A tyrosine on a short helix is the landmark of this site on a SWIM-type domain-containing protein. In the starting nanobody, its ring lies against side chains from CDR1, CDR2 and the framework, and it hydrogen-bonds to the binder's backbone.

Target sequence: MQGSNEQLKRICDKIRRDKGLGRGTTAKLSALFGDRATRALEAVRRRKVKKYVYQPSGRERWVVVGRSREYMVLPDAEYCTCEDFYFQVVNGVVPHCYHILAQKIAEALKGYDLIREDDSMYEFLSKEW

Starting nanobody: QVQLVESGGGSVQAGGSLRLSCAASGSTSNILLLGWFRQAPGKEREGVAALILLSGRIYYANSVKGRFTVSLDNAKNTVYLQMNSLKPEDTALYYCAAYSLVTTSNGRRVVKTYWGQGTQVTVSA

Backbone model:
Amino acid sequence: MQGSNEQLKRICDKIRRDKGLGRGTTAKLSALFGDRATRALEAVRRRKVKKYVYQPSGRERWVVVGRSREYMVLPDAEYCTCEDFYFQVVNGVVPHCYHILAQKIAEALKGYDLIREDDSMYEFLSKEW
Amino acid sequence: QVQLVESGGGSVQAGGSLRLSCAASGSTSNILLLGWFRQAPGKEREGVAALILLSGRIYYANSVKGRFTVSLDNAKNTVYLQMNSLKPEDTALYYCAAYSLVTTSNGRRVVKTYWGQGTQVTVSA
């Protein structure tokens, strides 16, 4: 668990320095996280990672768009609203759900959509998470 | 800063029902998730059910779907676990958990997990 978190941080730092996602880095992600890395990379490629910035509060929320719903990620807390997080990540069975992986990779690549919304919309939009 | 007190545990025969309560007090305004875990002797602690407070979504472990129901009384800051059709396999110490967003001294926001002391549920054949 802890080893894979440190390796993910190093991978993301390399992505930031390279300003891209090389094949060696992709292979290392897949070796560390398996299918969840594949799902995360696909989500980033398909622009499913969104960063919402609410005004005037300045509140920021990361969202990963899934097949039928949206998932909120708090990256510093390594928290996600998905079922995989609660049953697998919290219990230490896996180090991250694919939504957290996708957010970290997208942030490092700058491969996300930035969406500005009014604070009045936060209550309504958060119901989807 | 969050205190959780479980109640409602006890002994019942298979097929019976129990209702667990978890009263939250203290700094409750930043709770993201309230949930139930259980631990049987000699086994790992496992998630039972969770309520995502902001959205109202509820997740259940497959082993309890259709038998257990989570509800919330906002006025009392109390989450309930209604357990129906209980089986001997449900015997465990049940814990309430709260995942709360807290701000560290350097302004960083992190999730802190608070646990109750647990309440025993025993289901006899």
């Amino acid at each position: 668990m802890q080893g894979s978190n440190e390796q993910l941080k190093r991978i993301c730092d390399k992505i930031r320095r390279d300003k891209g996602l090389g094949r060696g880095t992709t292979a290392k992600l897949s070796a560390l996280f398996g299918d969840r890395a594949t799902r995360a990379l696909e989500a980033v490629r398909r622009r499913k990672v969104k960063k919402y910035v609410y005004q005037p509060s300045g509140r920021e929320r990361w969202v990963v768009v899934g097949r039928s719903r949206e998932y909120m990620v708090l990256p510093d807390a390594e928290y996600c609203t998905c079922e995989d997080f609660y049953f697998q990540v919290v219990n230490g069975v896996v180090p991250h759900c694919y939504h957290i992986l996708a957010q970290k990779i997208a942030e490092a690549l700058k491969g996300y959509d930035l969406i500005r919304e009014d604070d009045s919309m936060y209550e309504f939009l958060s119901k989807e998470w | 800063q969050v205190q959780l007190v479980e109640s409602g545990g006890g002994s019942v025969q298979a097929g019976g029902s129990l209702r667990l309560s978890c009263a939250a007090s203290g700094s409750t305004s930043n709770i993201l998730l309230l949930g139930w875990f259980r631990q049987a002797p000699g086994k790992e602690r496992e998630g039972v059910a969770a309520l995502i407070l902001l959205s109202g979504r509820i997740y259940y472990a497959n082993s309890v779907k259709g038998r257990f129901t989570v509800s919330l009384d906002n006025a009392k800051n109390t989450v309930y676990l209604q357990m129906n059709s209980l089986k001997p396999e449900d015997t465990a110490l049940y814990y309430c958990a709260a995942y709360s967003l807290v701000t560290t001294s350097n302004g960083r926001r992190v999730v802190k997990t608070y646990w109750g002391q647990g309440t025993q549920v025993t289901v006899s054949a």

Nothing here is measured: the structures are predictions, and every statement about binding is inferred from them. Numbering runs sequentially along each chain, not by an antibody scheme, which makes the landmark target Y86. Each candidate is made from the best design so far, called the parent, and compared with it.

## Candidate 1: position 99

Y to N at position 99, in CDR3, ranks better and is carried forward. The tyrosine rests against target F85 and V90, whereas the shorter asparagine hardly reaches them. Binder L54 and S55 also lose contact with target S126 and K127. These losses do not explain the gain.

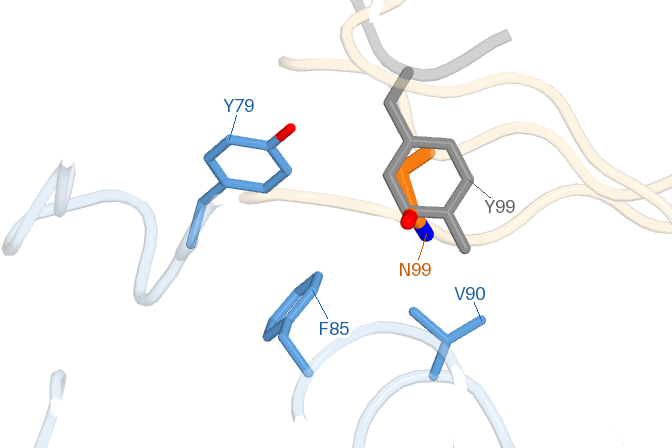
Y to N at position 99, with the old side chain gray, the new one orange, and target Y79, F85 and V90 blue. Throughout, dashed lines are the polar contacts of just the one model drawn; the discussion ignores those that don't recur across predictions.

## Candidate 2: positions 55 and 111

S to L at position 55 (CDR2) with V to M at position 111 (CDR3) underperforms in silico, so the parent stays. Leucine meets target T81 but cannot reproduce serine's hydrogen bond to the backbone of target W129. Methionine reaches target A77 as well as Y79, and the pose shifts. The lost bond or the added bulk could be responsible.

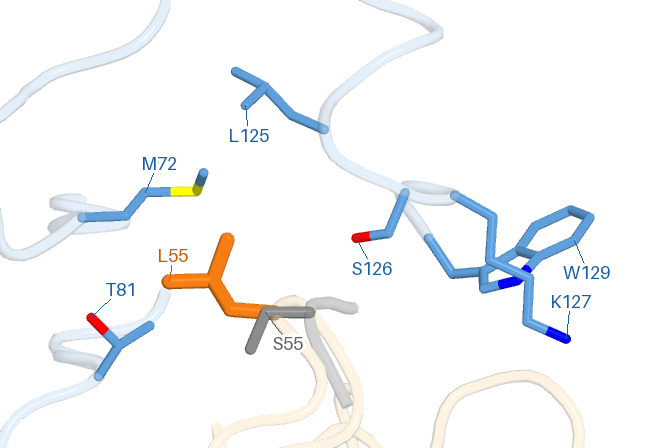
S to L at position 55, near target T81, K127 and W129.

## Candidate 3: position 111

V to A at position 111 is strongly favored by the calculation and gives the new parent. Valine leans on target Y79, while alanine only grazes it and A77. Elsewhere, binder L33 and N99 gain contact with target F85, and binder R108 hydrogen-bonds to the backbone of target D76. Removing a branched side chain may let the surrounding surfaces settle together.

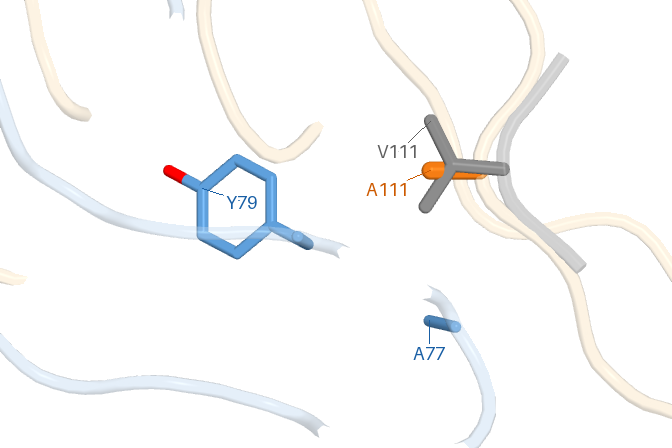
V to A at position 111, beside target A77 and Y79.

## Candidate 4: positions 55 and 56

S to D at position 55 with G to D at position 56 is predicted to be advantageous, and both mutations are kept. Residue 55 leaves target K127 and the W129 backbone to hydrogen-bond with target T81, whose hydroxyl is a natural partner for a carboxylate. Residue 56 has no consistent partner before or after. Binder L32 and L54 gain contact with target L74 and M72, and the L32 backbone bonds to target Y79, while binder R57 and R108 lose bonds to the target backbone. Neither aspartate can be credited alone.

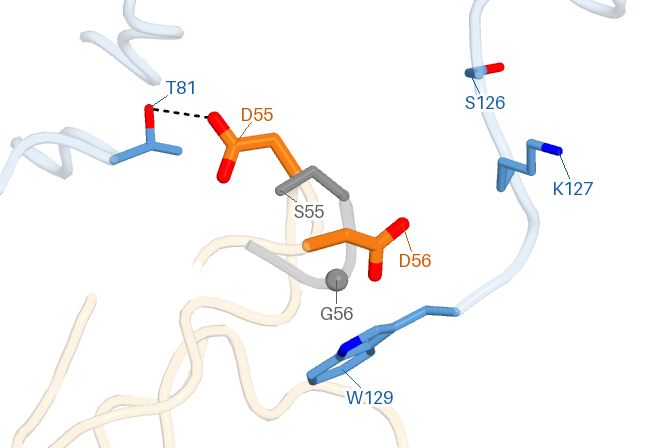
S to D at position 55 and G to D at position 56, with target T81, K127 and W129.

## Candidate 5: positions 99 and 111

N to Y at position 99 with A to T at position 111 ranks worse, and neither is kept. Tyrosine retains contact with target Y79 and F85 and adds hydrogen bonds to the backbone of target A77 and E78. Threonine still touches A77, but loses alanine's backbone-to-backbone bond with it and the contact with Y79. The new hydrogen bonds apparently do not make up for what is disturbed.

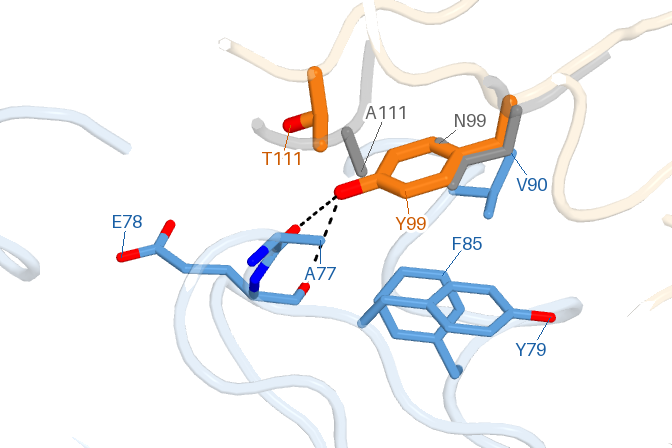
N to Y at position 99 and A to T at position 111, with target A77, E78, Y79 and F85.

## Candidate 6: positions 50 and 53

A to F at position 50 with L to W at position 53, both in CDR2, is predicted to be severely damaging and is dropped. Phenylalanine reaches target F87 in addition to Y86, but the bond between Y86 and the backbone of binder W36 disappears. Tryptophan loses leucine's contact with target W129 and finds no steady replacement. Crowding at Y86 and the loss at W129 are both plausible causes.

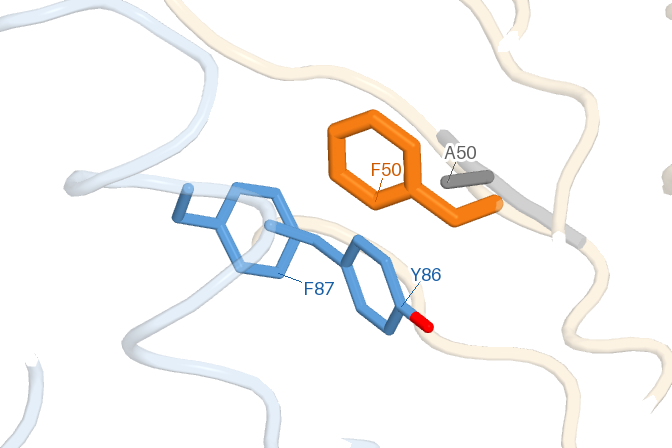
A to F at position 50, next to target Y86 and F87.

## Candidate 7: position 111

With A to P at position 111, the nanobody is far less likely to bind, by the model, and alanine stays. Proline touches target A77 but loses the backbone-to-backbone bond with it, along with the contact to target Y79. Proline has no amide hydrogen to donate and restricts the backbone, which probably explains the cost.

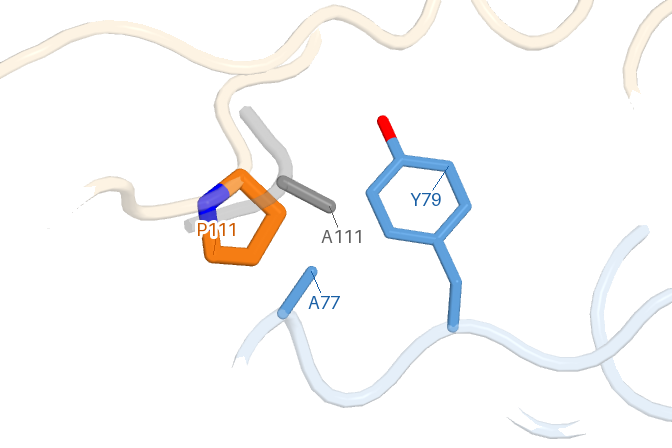
A to P at position 111, with target A77 and Y79.

## Candidate 8: position 57

R to T at position 57, in CDR2, ranks about level with the parent and is not adopted. Arginine sits close to the like-charged target R69, but also lies against target Y71 and bonds to the backbone of target E70. Threonine merely brushes R69, and binder D55 loses its hold on target T81. Relief of repulsion may be offset by the lost contacts.

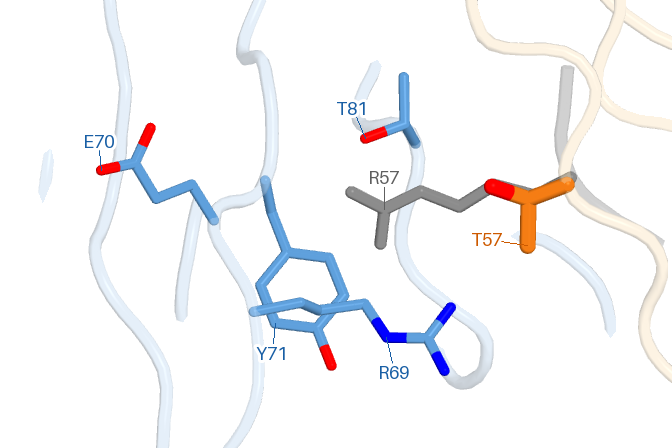
R to T at position 57, near target R69, E70 and Y71.

## Candidate 9: position 99

N to Y at position 99, on its own, is predicted to be tolerated without gain, so asparagine remains. Tyrosine again keeps contact with target Y79 and F85 and bonds to the backbone of target A77 and E78, while binder D55 and Y59 each lose a hydrogen bond. This points to threonine 111, alone or in combination, as the liability in candidate 5. It also suggests that asparagine's earlier advantage depends on the surrounding sequence.

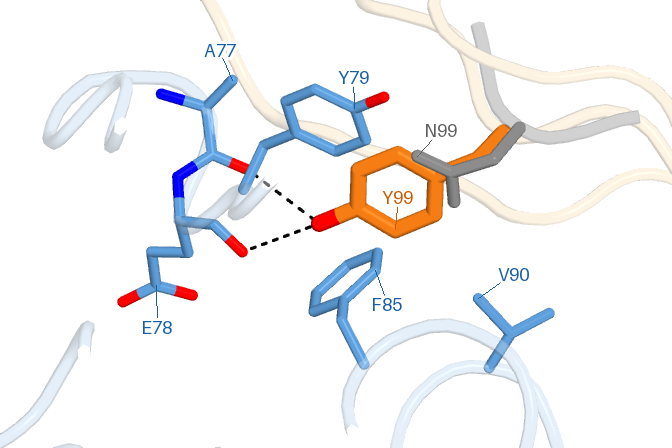
N to Y at position 99, among target A77, E78, Y79 and F85.

## Candidate 10: position 59

Y to S at position 59, in CDR2, is disfavored by the calculation and discarded. Tyrosine lies along target C82 and E83 and hydrogen-bonds to the backbone of target T81 and E83. Serine touches and bonds to E83 only. A hydroxyl alone seems a poor substitute for the ring's reach and surface.

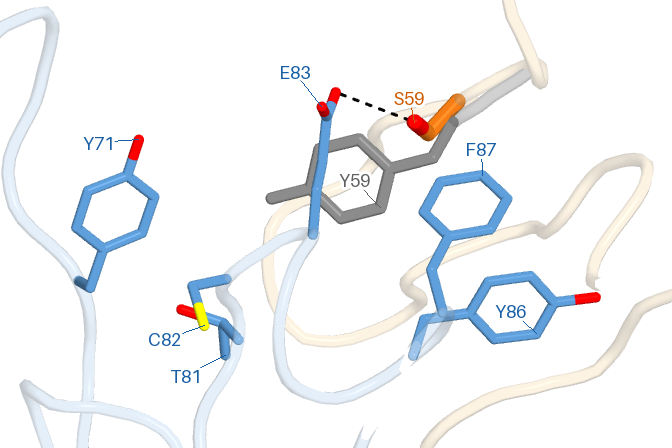
Y to S at position 59, with target T81, C82 and E83.

## Candidate 11: positions 28 and 33

T to S at position 28 with L to W at position 33, both in CDR1, ranks far worse, and the parent stands. Residue 28 stays at the fringe, near target W129. Leucine 33 touches target Y86, while tryptophan spreads across target Y79, Y86 and V90. Meanwhile Y79 loses its bond to the backbone of binder L32 and its contact with binder N99. The large ring may displace its neighbours, though it is not tested alone.

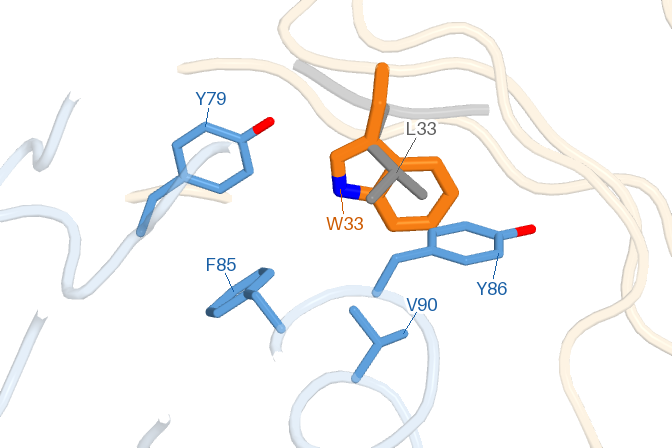
L to W at position 33, with target Y79, Y86 and V90.

## Candidate 12: position 50

A to V at position 50 underperforms in silico and is set aside. Both side chains touch target Y86, but with valine, binder Y59 loses its bond to the backbone of target E83 and binder A111 parts from target Y79. Together with candidate 6, this suggests there is little spare room beside Y86.

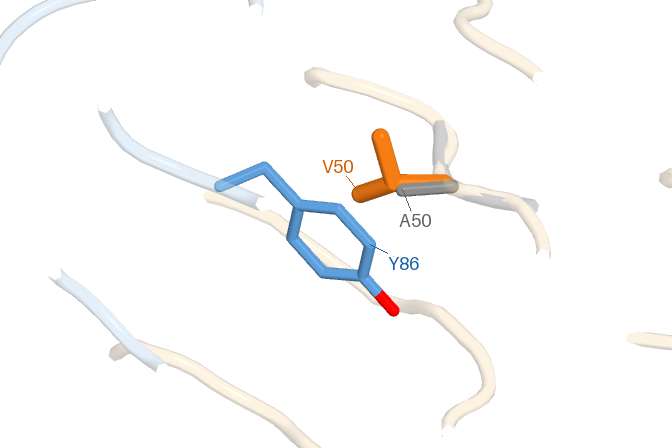
A to V at position 50, beside target Y86.

## Candidate 13: position 111

A to S at position 111 leaves the ranking essentially unchanged, and the parent keeps alanine. Serine hydrogen-bonds to the backbone of target A77, replacing alanine's backbone bond there and its nonpolar contacts with target A77 and Y79. A small residue that still bonds to A77 appears sufficient.

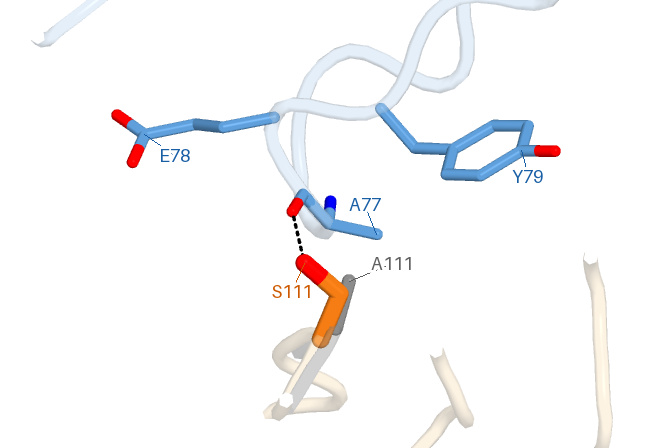
A to S at position 111, near target A77, E78 and Y79.

## Candidate 14: position 33

L to N at position 33 outperforms the parent in silico and is carried forward. Asparagine keeps leucine's contact with target Y86 and also touches and hydrogen-bonds to target Y79, which loses its bond to the backbone of binder L32. Target Y86 exchanges its backbone partner, binder W36, for binder G35 and A97, and meets binder I52. A compact amide plausibly suits this spot because tyrosines offer polar hydroxyls as well as rings.

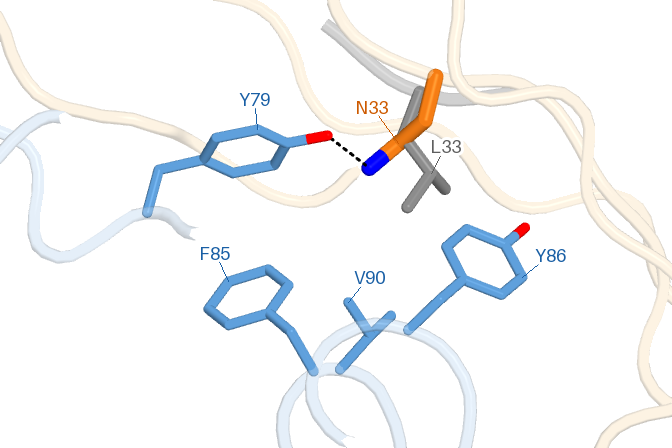
L to N at position 33, with target Y79, F85 and Y86.

## Candidate 15: position 32

L to I at position 32, in CDR1, is neither favored nor disfavored by the calculation, and leucine stays. Both isomers lie against target Y79 and W129, and binder L101 gains contact with W129. These aromatic residues seem to accept either hydrophobic shape.

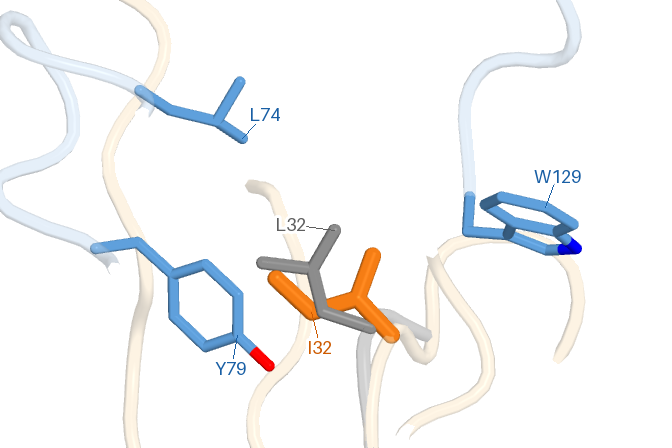
L to I at position 32, among target L74, Y79 and W129.

## Candidate 16: position 99

N to V at position 99 ranks about the same as the parent and is not kept. Valine retains contact with target Y79 and adds V90, while target Y86 switches its backbone partners from binder G35 and A97 to W36 and A49. Position 99 appears to accommodate quite different side chains.

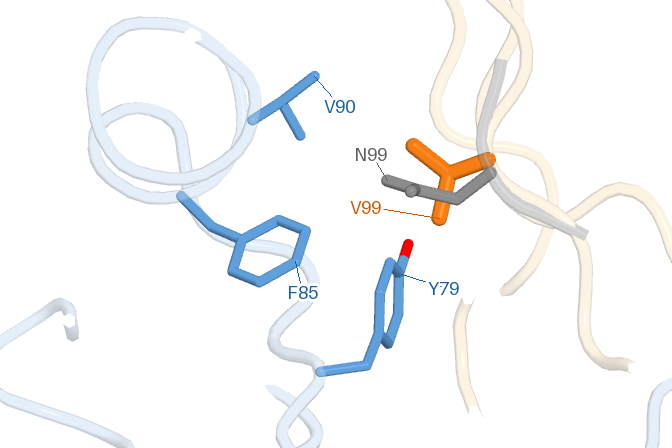
N to V at position 99, with target Y79, F85 and V90.

## Candidate 17: position 108

R to P at position 108, in CDR3, is predicted to be tolerated but no better, so the parent is unchanged. Arginine has no lasting partner, while proline touches target D76. Unlike at position 111, proline breaks no bond to the target here, which may be why it costs nothing.

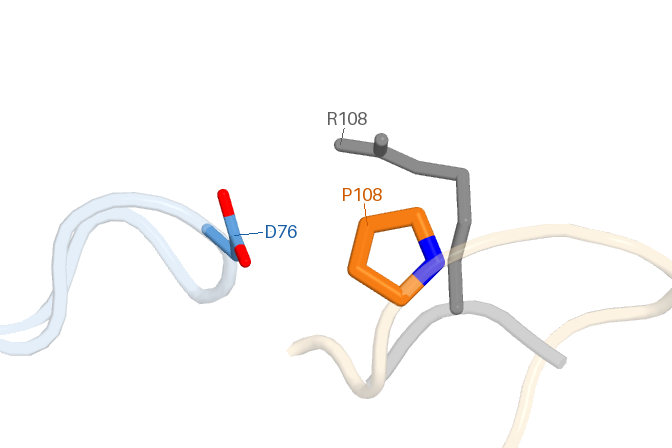
R to P at position 108, next to target D76.

## Candidate 18: positions 31 and 109

I to F at position 31 (CDR1) with R to L at position 109 (CDR3) leaves the nanobody about as likely to bind, by the model, and neither is adopted. Before and after, residue 31 only skims target W129, and residue 109 scarcely reaches target D76 and A77. Both probably lie too far out to matter much.

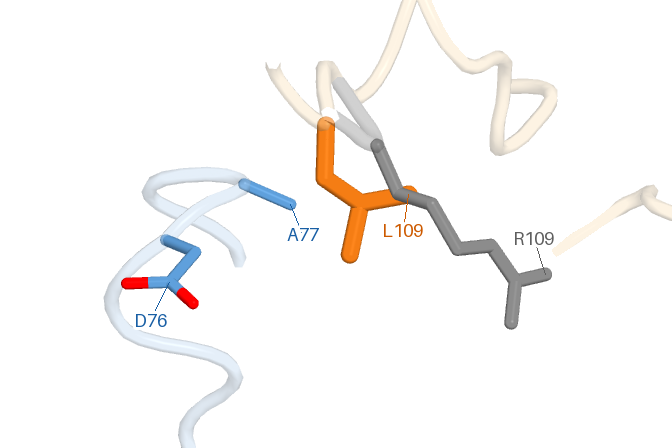
R to L at position 109, near target D76 and A77.

## The resulting design

Candidate 14 is the best overall. It ranks far better than the start, and its interface is predicted with confidence. It carries L to N at position 33, S to D at 55, G to D at 56, Y to N at 99 and V to A at 111.

Final sequence: QVQLVESGGGSVQAGGSLRLSCAASGSTSNILNLGWFRQAPGKEREGVAALILLDDRIYYANSVKGRFTVSLDNAKNTVYLQMNSLKPEDTALYYCAANSLVTTSNGRRVAKTYWGQGTQVTVSA

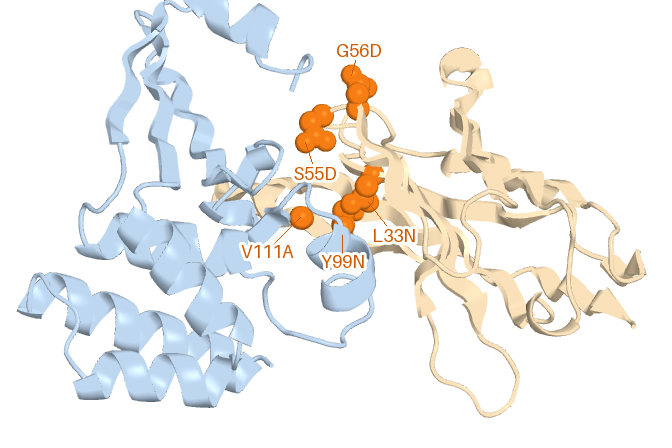
The whole final complex, with the target pale blue, the binder pale orange and the side chains that differ from the start as orange spheres.

## What this target wants

The predictions favor a close, uncrowded fit around target Y86 and Y79. On the binder, that means asparagine at 33 to touch both tyrosines, alanine at 50, and a small alanine or serine at 111 beside target A77. Backbone groups supply hydrogen bonds to Y86, while framework F37 covers target Y86, F87, V90 and N91.

In CDR2, the calculation prefers tyrosine to serine at 59, along target T81 to E83. It also favors aspartates at 55 and 56 as a pair, which in the final model form a hydrogen bond with target T81 and a salt bridge with target K127, respectively. Binder leucines 32, 53 and 54 provide hydrophobic surface for target W129. Binder positions 31, 57, 108 and 109 tolerate the substitutions tried, as does 99 in the later parents.

The predictions argue against enlarging residue 50 and against proline or a β-branched side chain at 111. Tryptophan at 33 or 53 and leucine at 55 are also suspect, although each is seen only alongside another mutation.